# Designing an antibody against a DUF7718 domain-containing protein

The target, a DUF7718 domain-containing protein from an unclassified Curtobacterium: MRLDHRLYRADGRLVDFALIVIALQLDGAWREVARVDCCHGHVHLHHEDGTVSSIGPLHRVADVAEHLDAALVRLTAYAVTIRDMRGSDD

The starting antibody Fv, its heavy and light chains each numbered sequentially: VH: EVQLQQSGADLVKPGASVKLSCTASGFTITNNRMHWVKQRPEQGLEWIGRINVKKGKTKYDPKFQGKATITTDTSSNTAYLQLSSLTSEDTAVYYCASGPLGTPGNKHYWGQGTSVTVSS VL: DIQMTQSPASLSASVGETVTITCRASGNIRYHLAWYQQKQGKSPQLLVYSALFLADGVPSRFSGSGSGTQYSLKINSLQPEDFGSYYCQHNYGGSWTFGGGTKLEIK

Computed backbone of the complex, before any changes:
């Protein structure tokens, strides 16, 4: 699995981000298996099945960098649990 | 609306067997594990076991090996828990719960619980 | 086999306080941990999955933290509806192990 970062700045400030977990599939393609992004007003988790969960509100642009740090830690935890589930026959 | 609907309360005699049901609506159990959990009065949660519905594979906590049998009927979208050789220690509320295969997400659903009372 | 030790077993707190409930695993469980809330007479409800993620609809005053063998649930600014029982759960390979529970009571 790999973690891609997309950071968007305006006037030197971080105003938006996306963190994207991609995994190599059995057909040889890399596909998104999870994403955390901030879309004006909320931080979202996009699940592999296309469903979206709200992680929390984003009240100010100044809070975006703090949300990025929290998202990195959370997405690491999520990616580890997905990787381990893909490696086991449940 | 997603729901797990469990069968009604049972009053049973020691030594008998009981079969509890848990019917899903709003999703199909095939791509899920179905779990059963015991809770005695004023006590914590005890995992009984689960079934991988697609593969038909069960796993039980050692405490429930030989006591509990988990089965499914996919045509009725229902999971079952059978308890055998009942004693007073089996008096509890029994919950079913679902968990999707392949994701650790927030799509875990719980039934309302079924009260089983074993009285002599 | 992983054992889960949850503490405290009971806790008294007032509305508006912040409380922390802790769960320790006998081995590294690699974020394979959930938190559940159970109100009196109701079925358990998922609060946190993958150790750190809130389930849909759970208020942001709840948060999960930890890694390895130690995990915590924090509830900021307690509300009247937060009183009840809390359970950690290790879930791996389709198996579940619950902690012993924490009864959170109003002071």
């Amino acid at each position: 699995m790999r973690l891609d970062h997309r950071l968007y700045r305006a006037d030197g400030r971080l105003v938006d981000f996306a963190l994207i977990v991609i995994a190599l599939q059995l057909d040889g393609a890399w596909r998104e298996v999870a994403r955390v992004d901030c879309c004006h007003g909320h931080v979202h988790l996009h699940h592999e099945d296309g469903t979206v969960s709200s992680i929390g509100p984003l009240h100010r642009v100044a809070d975006v960098a703090e949300h990025l740090d929290a998202a990195l830690v959370r997405l690491t935890a999520y990616a580890v649990t997905i990787r381990d589930m893909r490696g086991s026959d449940d | 609306e997603v729901q797990l609907q469990q069968s009604g309360a049972d009053l049973v005699k020691p030594g008998a067997s009981v079969k509890l049901s848990c019917t899903a609506s709003g999703f199909t159990i095939t791509n899920n594990r179905m779990h059963w959990v015991k809770q005695r009065p004023e006590q914590g949660l005890e995992w009984i076991g689960r079934i991988n519905v697609k593969k038909g594979k069960t796993k039980y906590d050692p405490k429930f090996q030989g006591k509990a049998t988990i089965t499914t009927d996919t045509s009725s979208n229902t999971a079952y828990l059978q308890l055998s050789s009942l004693t007073s220690e089996d008096t509890a509320v029994y919950y079913c719960a679902s968990g999707p295969l392949g994701t650790p997400g927030n799509k875990h659903y719980w039934g309302q619980g079924t009260s089983v009372t074993v009285s002599s | 086999d992983i054992q889960m030790t949850q503490s405290p077993a009971s806790l008294s707190a007032s509305v508006g306080e912040t409380v922390t409930i802790t769960c320790r695993a006998s081995g590294n469980i690699r974020y394979h941990l959930a938190w559940y809330q159970q109100k009196q007479g109701k079925s358990p409800q998922l609060l946190v999955y993958s150790a750190l993620f809130l389930a849909d609809g759970v208020p942001s005053r709840f948060s999960g933290s930890g890694s390895g063998t130690q995990y915590s649930l924090k509830i900021n600014s307690l509300q009247p509806e937060d009183f009840g029982s809390y359970y950690c759960q290790h879930n791996y390979g389709g198996s579940w192990t619950f902690g012993g529970g924490t009864k959170l009571e109003i002071k």

Every structure and effect described here comes from computer prediction, not measurement.

## The loops of both chains

What follows from replacing heavy R with K at position 50 and N with Q at 106, plus light Y with R at 31 and F with Y at 53? The starting design has no reliable placement on the target, so its contacts are unknown. This mutant is predicted to bind worse. It too lacks a trustworthy pose, leaving the cause unclear.

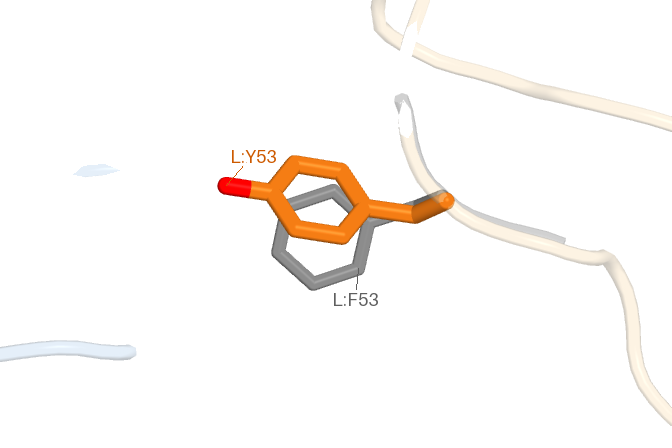
Light F to Y at 53, old binder overlaid on the new pose, with no target residue near enough to draw (throughout, old side chains are gray, new ones orange and target residues blue). Here and below, any dashes link polar atoms that lie close in one sampled model; the text follows the consensus of the predictions, so the two can differ.

How does the start respond to heavy K to S at position 57 and P to K at 104, with light Y to F at 31 and G to E at 93? The combination is predicted to be harmful. With the pose still uncertain, no single replacement can be blamed.

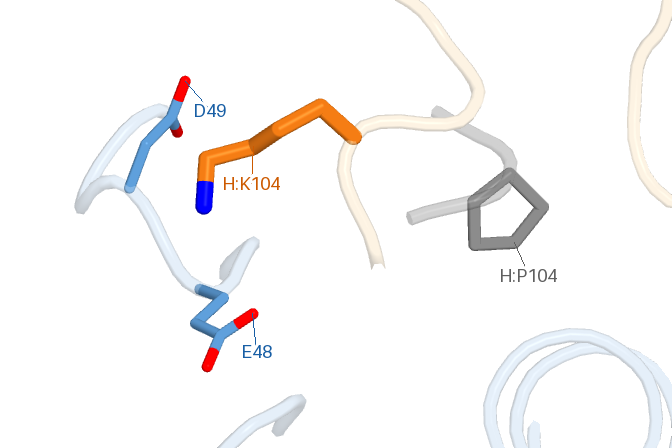
Heavy P to K at 104 near target E48 and D49, old binder overlaid on the new pose.

## The light-chain loops

Does light G to A at position 93 matter on its own? The added methyl group in CDR-L3 is predicted to be harmless, but the pose stays unresolved and G remains.

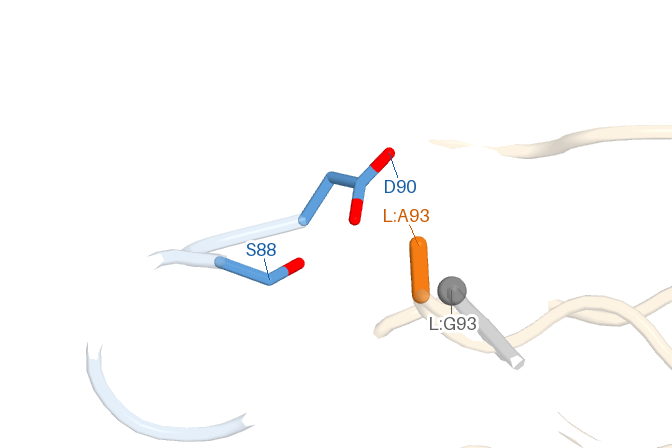
Light G to A at 93, with target S88 and D90.

What about light Y to M at position 31, in CDR-L1? This mutant is less likely to bind, by the model. A flexible chain succeeds an aromatic ring, but there are no dependable contacts to explain the loss.

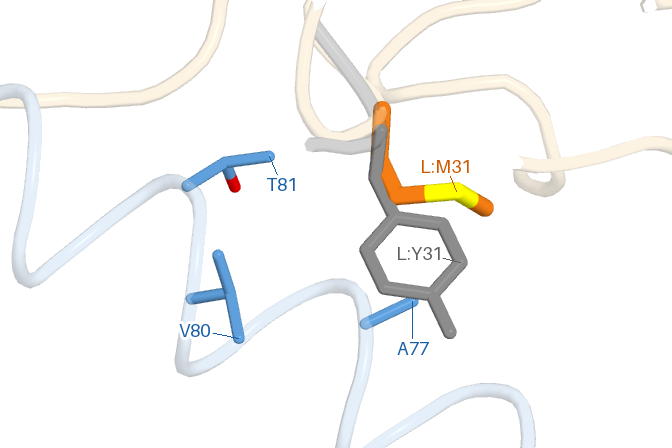
Light Y to M at 31, with target A77, V80 and T81.

And light Y to F at position 31? Predicted binding is about unchanged. The ring may matter more than its hydroxyl, though without a settled pose that is a guess.

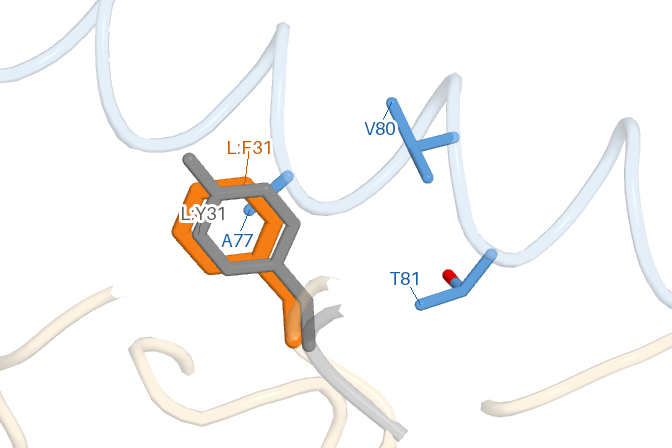
Light Y to F at 31, with target A77, V80 and T81.

What happens when the light chain takes S to H at position 50, L to V at 52, F to Y at 53 and G to L at 93? The mutant is predicted to bind more weakly, for reasons its uncertain placement cannot reveal.

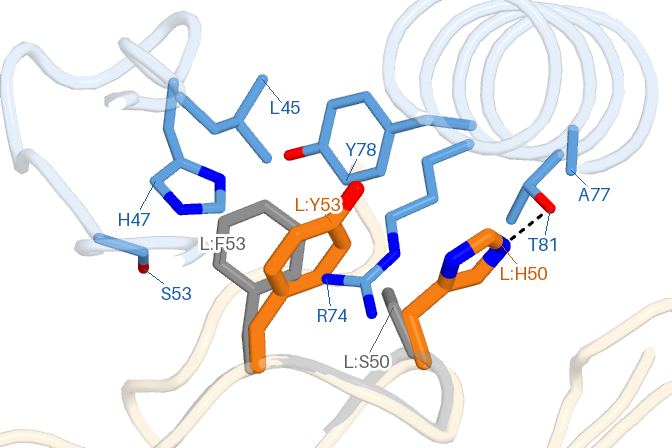
Light F to Y at 53 and S to H at 50 near target L45, R74, Y78 and T81, old binder overlaid on the new pose.

How does light Y to K at position 92 fare? Trading this CDR-L3 ring for a positive charge is predicted to be harmless. The pose remains doubtful, and the start is still the running best.

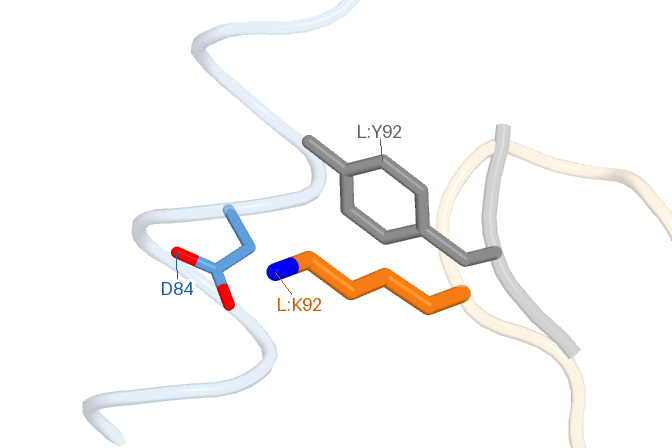
Light Y to K at 92, with target D84.

What comes of light H to N at position 32, another CDR-L1 residue without known contacts? The mutant is predicted to bind far better and becomes the running best. A pose emerges in which light N32 rests against target T81 and hydrogen bonds to target D84. A compact amide, able to donate a hydrogen bond to a carboxylate, plausibly fits this helix face better than a ring.

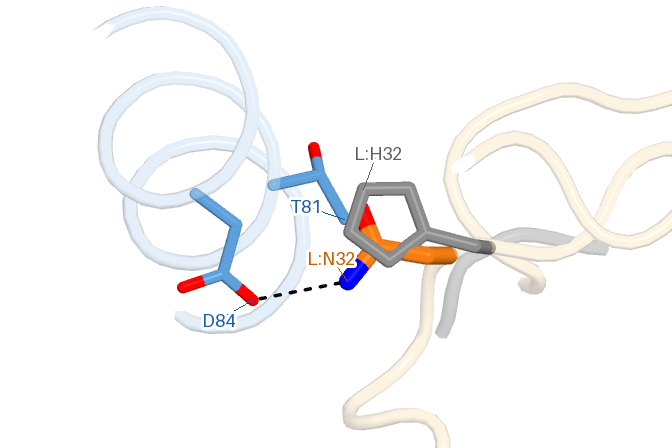
Light H to N at 32, with target T81 and D84.

Light F53, in CDR-L2, now lies against target L45, I55, R74, L75 and Y78. What does F to L at position 53 do? It is predicted to be helpful and joins the running best. Light L53 keeps target R74 and Y78, while heavy K55 gains a hydrogen bond to the backbone of target D89. The smaller hydrophobic side chain may let the antibody seat more comfortably, despite touching less.

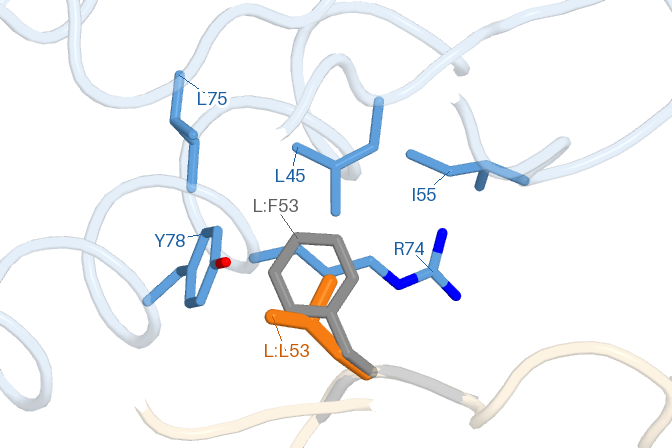
Light F to L at 53, with target L45, I55, R74, L75 and Y78.

Light Y31 sits against target A77. Does Y to H at position 31 change anything? The replacement is predicted to be harmless and is not adopted here. Light H31 makes the same contact, suggesting that either ring can cover this small side chain.

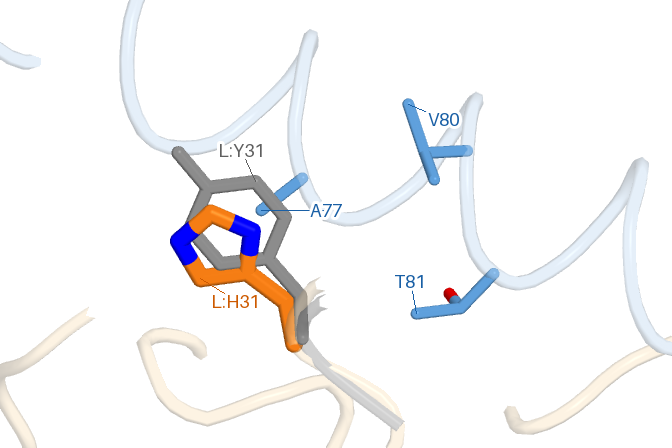
Light Y to H at 31, with target A77, V80 and T81.

## The heavy-chain loops and their light-chain neighbors

Heavy G102, in CDR-H3, hydrogen bonds through its backbone to target R86. What is the effect of G to R at position 102? The mutant is about as likely to bind, by the model, and is set aside. Heavy R102 keeps the bond and packs against target R86, bringing like charges together. Heavy R33 gains a salt bridge to target D90, while heavy K55 loses its bond. Gains and costs may cancel.

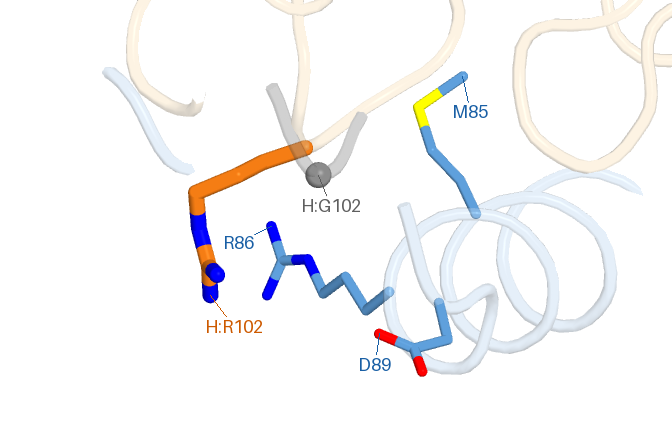
Heavy G to R at 102, with target M85, R86 and D89.

Consider heavy K to M at position 55 and N to D at 106, with light N to A at 32 and Y to S at 92. Heavy K55 bonds to target D89, heavy N106 grazes target H47 and S53, light N32 engages target T81 and D84, and light Y92 leans on target D84. What results? Binding is predicted to be weaker. Heavy D106 hydrogen bonds to target H47, but heavy M55 and light S92 lose steady contact, and light A32 only brushes target T81. Together, these losses probably outweigh the new bond.

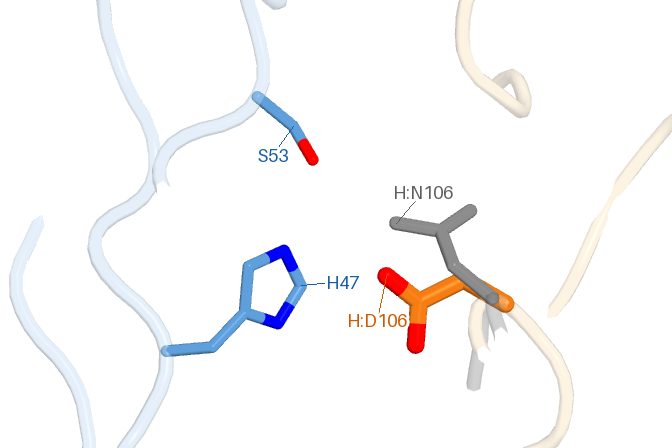
Heavy N to D at 106, with target H47 and S53.

Heavy N32, in CDR-H1, has no lasting target contact. What does N to S at position 32 bring? It is predicted to be harmless, probably because S does not engage the target either. N stays.

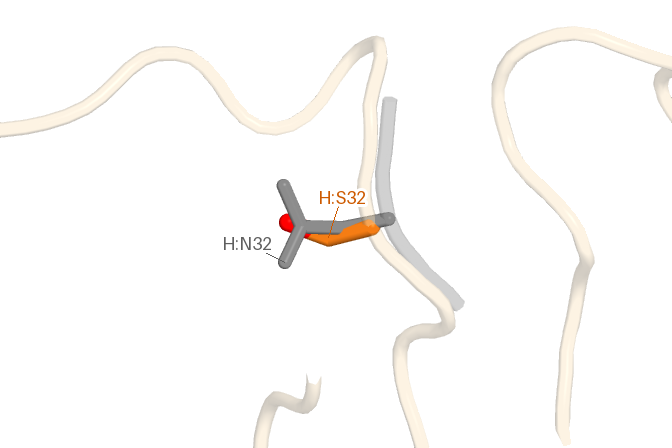
Heavy N to S at 32, with no target residue near enough to draw.

Heavy R33 forms a salt bridge with target D89. What if it changes, R to H at position 33? Predicted binding holds steady, and R is retained. Heavy H33 only skims target D89 and D90, and heavy K55 loses its bond, so these polar contacts appear dispensable.

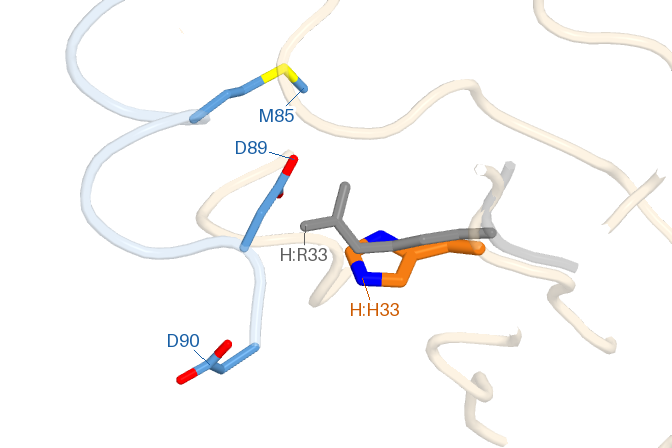
Heavy R to H at 33, with target M85, D89 and D90.

Take heavy R to E at position 33 and T to M at 103, with light Y to T at 49 and L to I at 53. Heavy R33 pairs with target D89, and heavy T103 grazes target Y78, I82 and M85. Light Y49, a framework residue, packs on target Y78, and light L53 on target R74 and Y78. How does this mutant compare? It is predicted to bind far worse. Heavy E33 puts negative charge beside target D89, light T49 loses contact, and light I53 trades target Y78 for L45. Heavy M103 meets target E48 and I82, and other contacts shift. Repulsion and reduced packing on target Y78 are plausible causes, though neither is isolated.

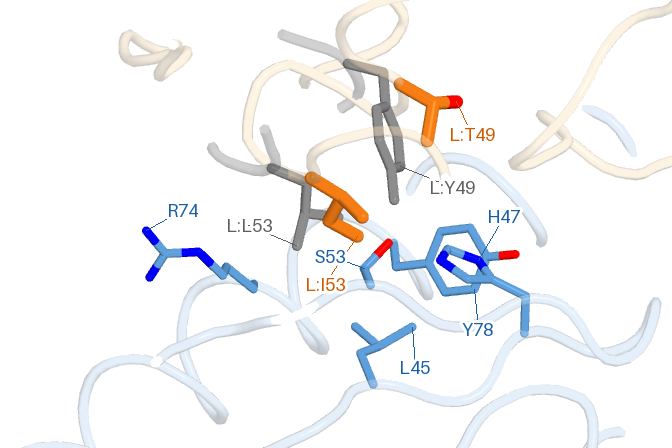
Light L to I at 53 and Y to T at 49, with target L45, H47, S53, R74 and Y78.

What about heavy V to P at position 53, T to R at 103 and N to G at 106, with light Y to H at 31? Heavy V53 has no steady contact, heavy T103 and N106 only brush the target, and light Y31 covers target A77. The mutant is predicted to bind more tightly, and all four replacements enter the running best. Heavy R103 packs on target H47, hydrogen bonds to H47 and T51, and forms a salt bridge with D49. Heavy P53 and G106 make no steady contact, and light H31 keeps target A77. Light R30 gains packing on target V80, while heavy K55 and G102 lose their bonds. Arginine's reach and charge offer a likely explanation, but the credit belongs to the set.

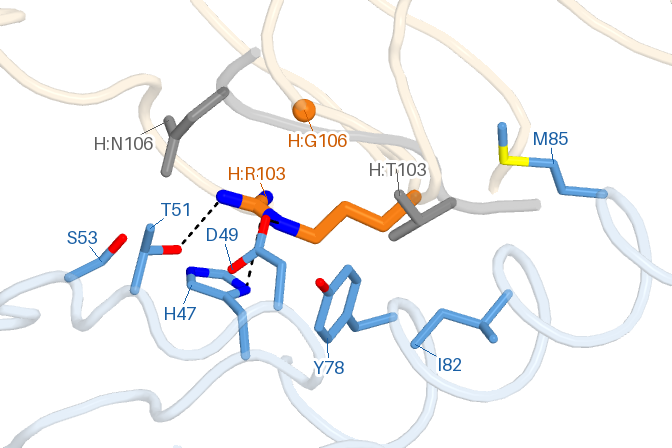
Heavy T to R at 103 and N to G at 106, with target H47, D49, T51, S53 and Y78.

Light G93 lies at the fringe of target S88 and D89. What does G to N at position 93 do? It is predicted to be harmless and is not kept. Light N93 hydrogen bonds to target S88, but a bond to a presumably mobile loop may be worth little.

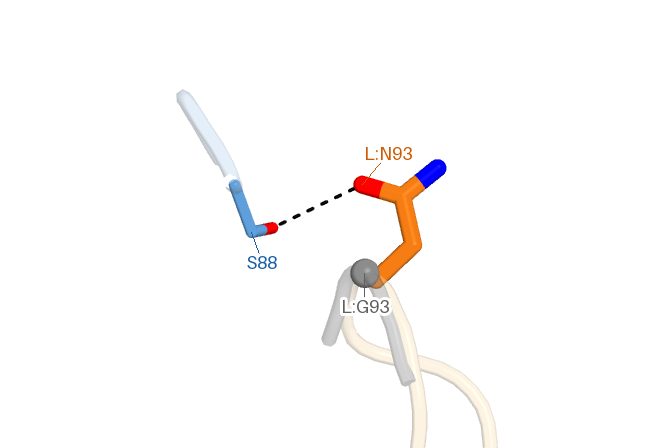
Light G to N at 93, with target S88.

Suppose heavy R becomes S at position 103, with light H to Y at 31, N to H at 32 and L to I at 53. Heavy R103 holds target H47, D49 and T51. Light H31 meets target A77, light N32 target T81 and D84, and light L53 now target L45, R74 and Y78. What follows? This mutant is far less likely to bind, by the model. Heavy S103 only grazes target Y78 and M85, light I53 again misses target Y78, and light Y31 keeps target A77. The lost arginine network and packing may both contribute. Light H32 still touches target T81 and bonds to D84, so those contacts alone cannot explain N's earlier advantage.

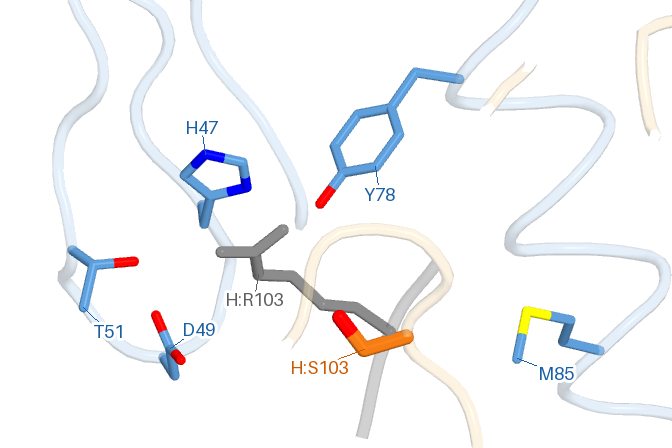
Heavy R to S at 103, with target H47, D49, T51, Y78 and M85.

## The whole interface

The best design overall carries heavy P53, R103 and G106 and light H31, N32 and L53. It is predicted to bind far better than the start, with moderate confidence in the interface.

Its sequence: VH: EVQLQQSGADLVKPGASVKLSCTASGFTITNNRMHWVKQRPEQGLEWIGRINPKKGKTKYDPKFQGKATITTDTSSNTAYLQLSSLTSEDTAVYYCASGPLGRPGGKHYWGQGTSVTVSS VL: DIQMTQSPASLSASVGETVTITCRASGNIRHNLAWYQQKQGKSPQLLVYSALLLADGVPSRFSGSGSGTQYSLKINSLQPEDFGSYYCQHNYGGSWTFGGGTKLEIK

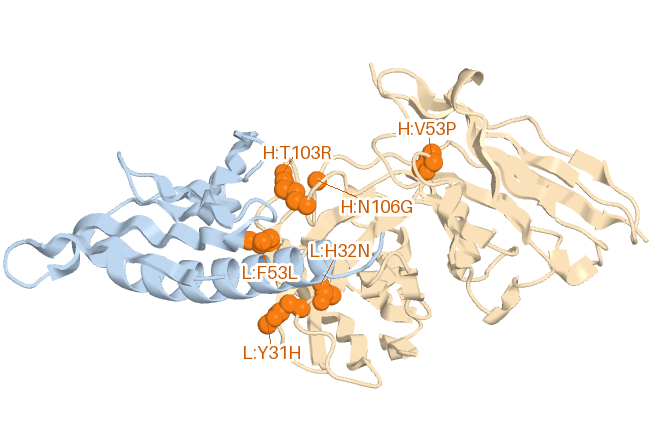
The final complex, with the target pale blue, the binder pale orange and changed side chains as orange spheres.

The predictions favor a binder that covers the target's helical stretch from V73 to M85. The clearest preferences are a small amide at light 32, facing target T81 and D84, and leucine at light 53, against target R74 and Y78. Light Y49, S50 and L52 and heavy P104 add packing along this helix, while light 31 accepts Y, F or H.

Beside the helix, the modelled interface favors a long, positive side chain at heavy 103, reaching target H47, D49 and T51, though this was never tested alone. Heavy R33 and R50 pair with target D90, although H is tolerated at heavy 33.

The predictions argue against H at light 32, F at light 53 and M at light 31. Less certainly, since the evidence comes from combined replacements, they disfavor negative charge beside target D89 and side chains that give up packing on target Y78.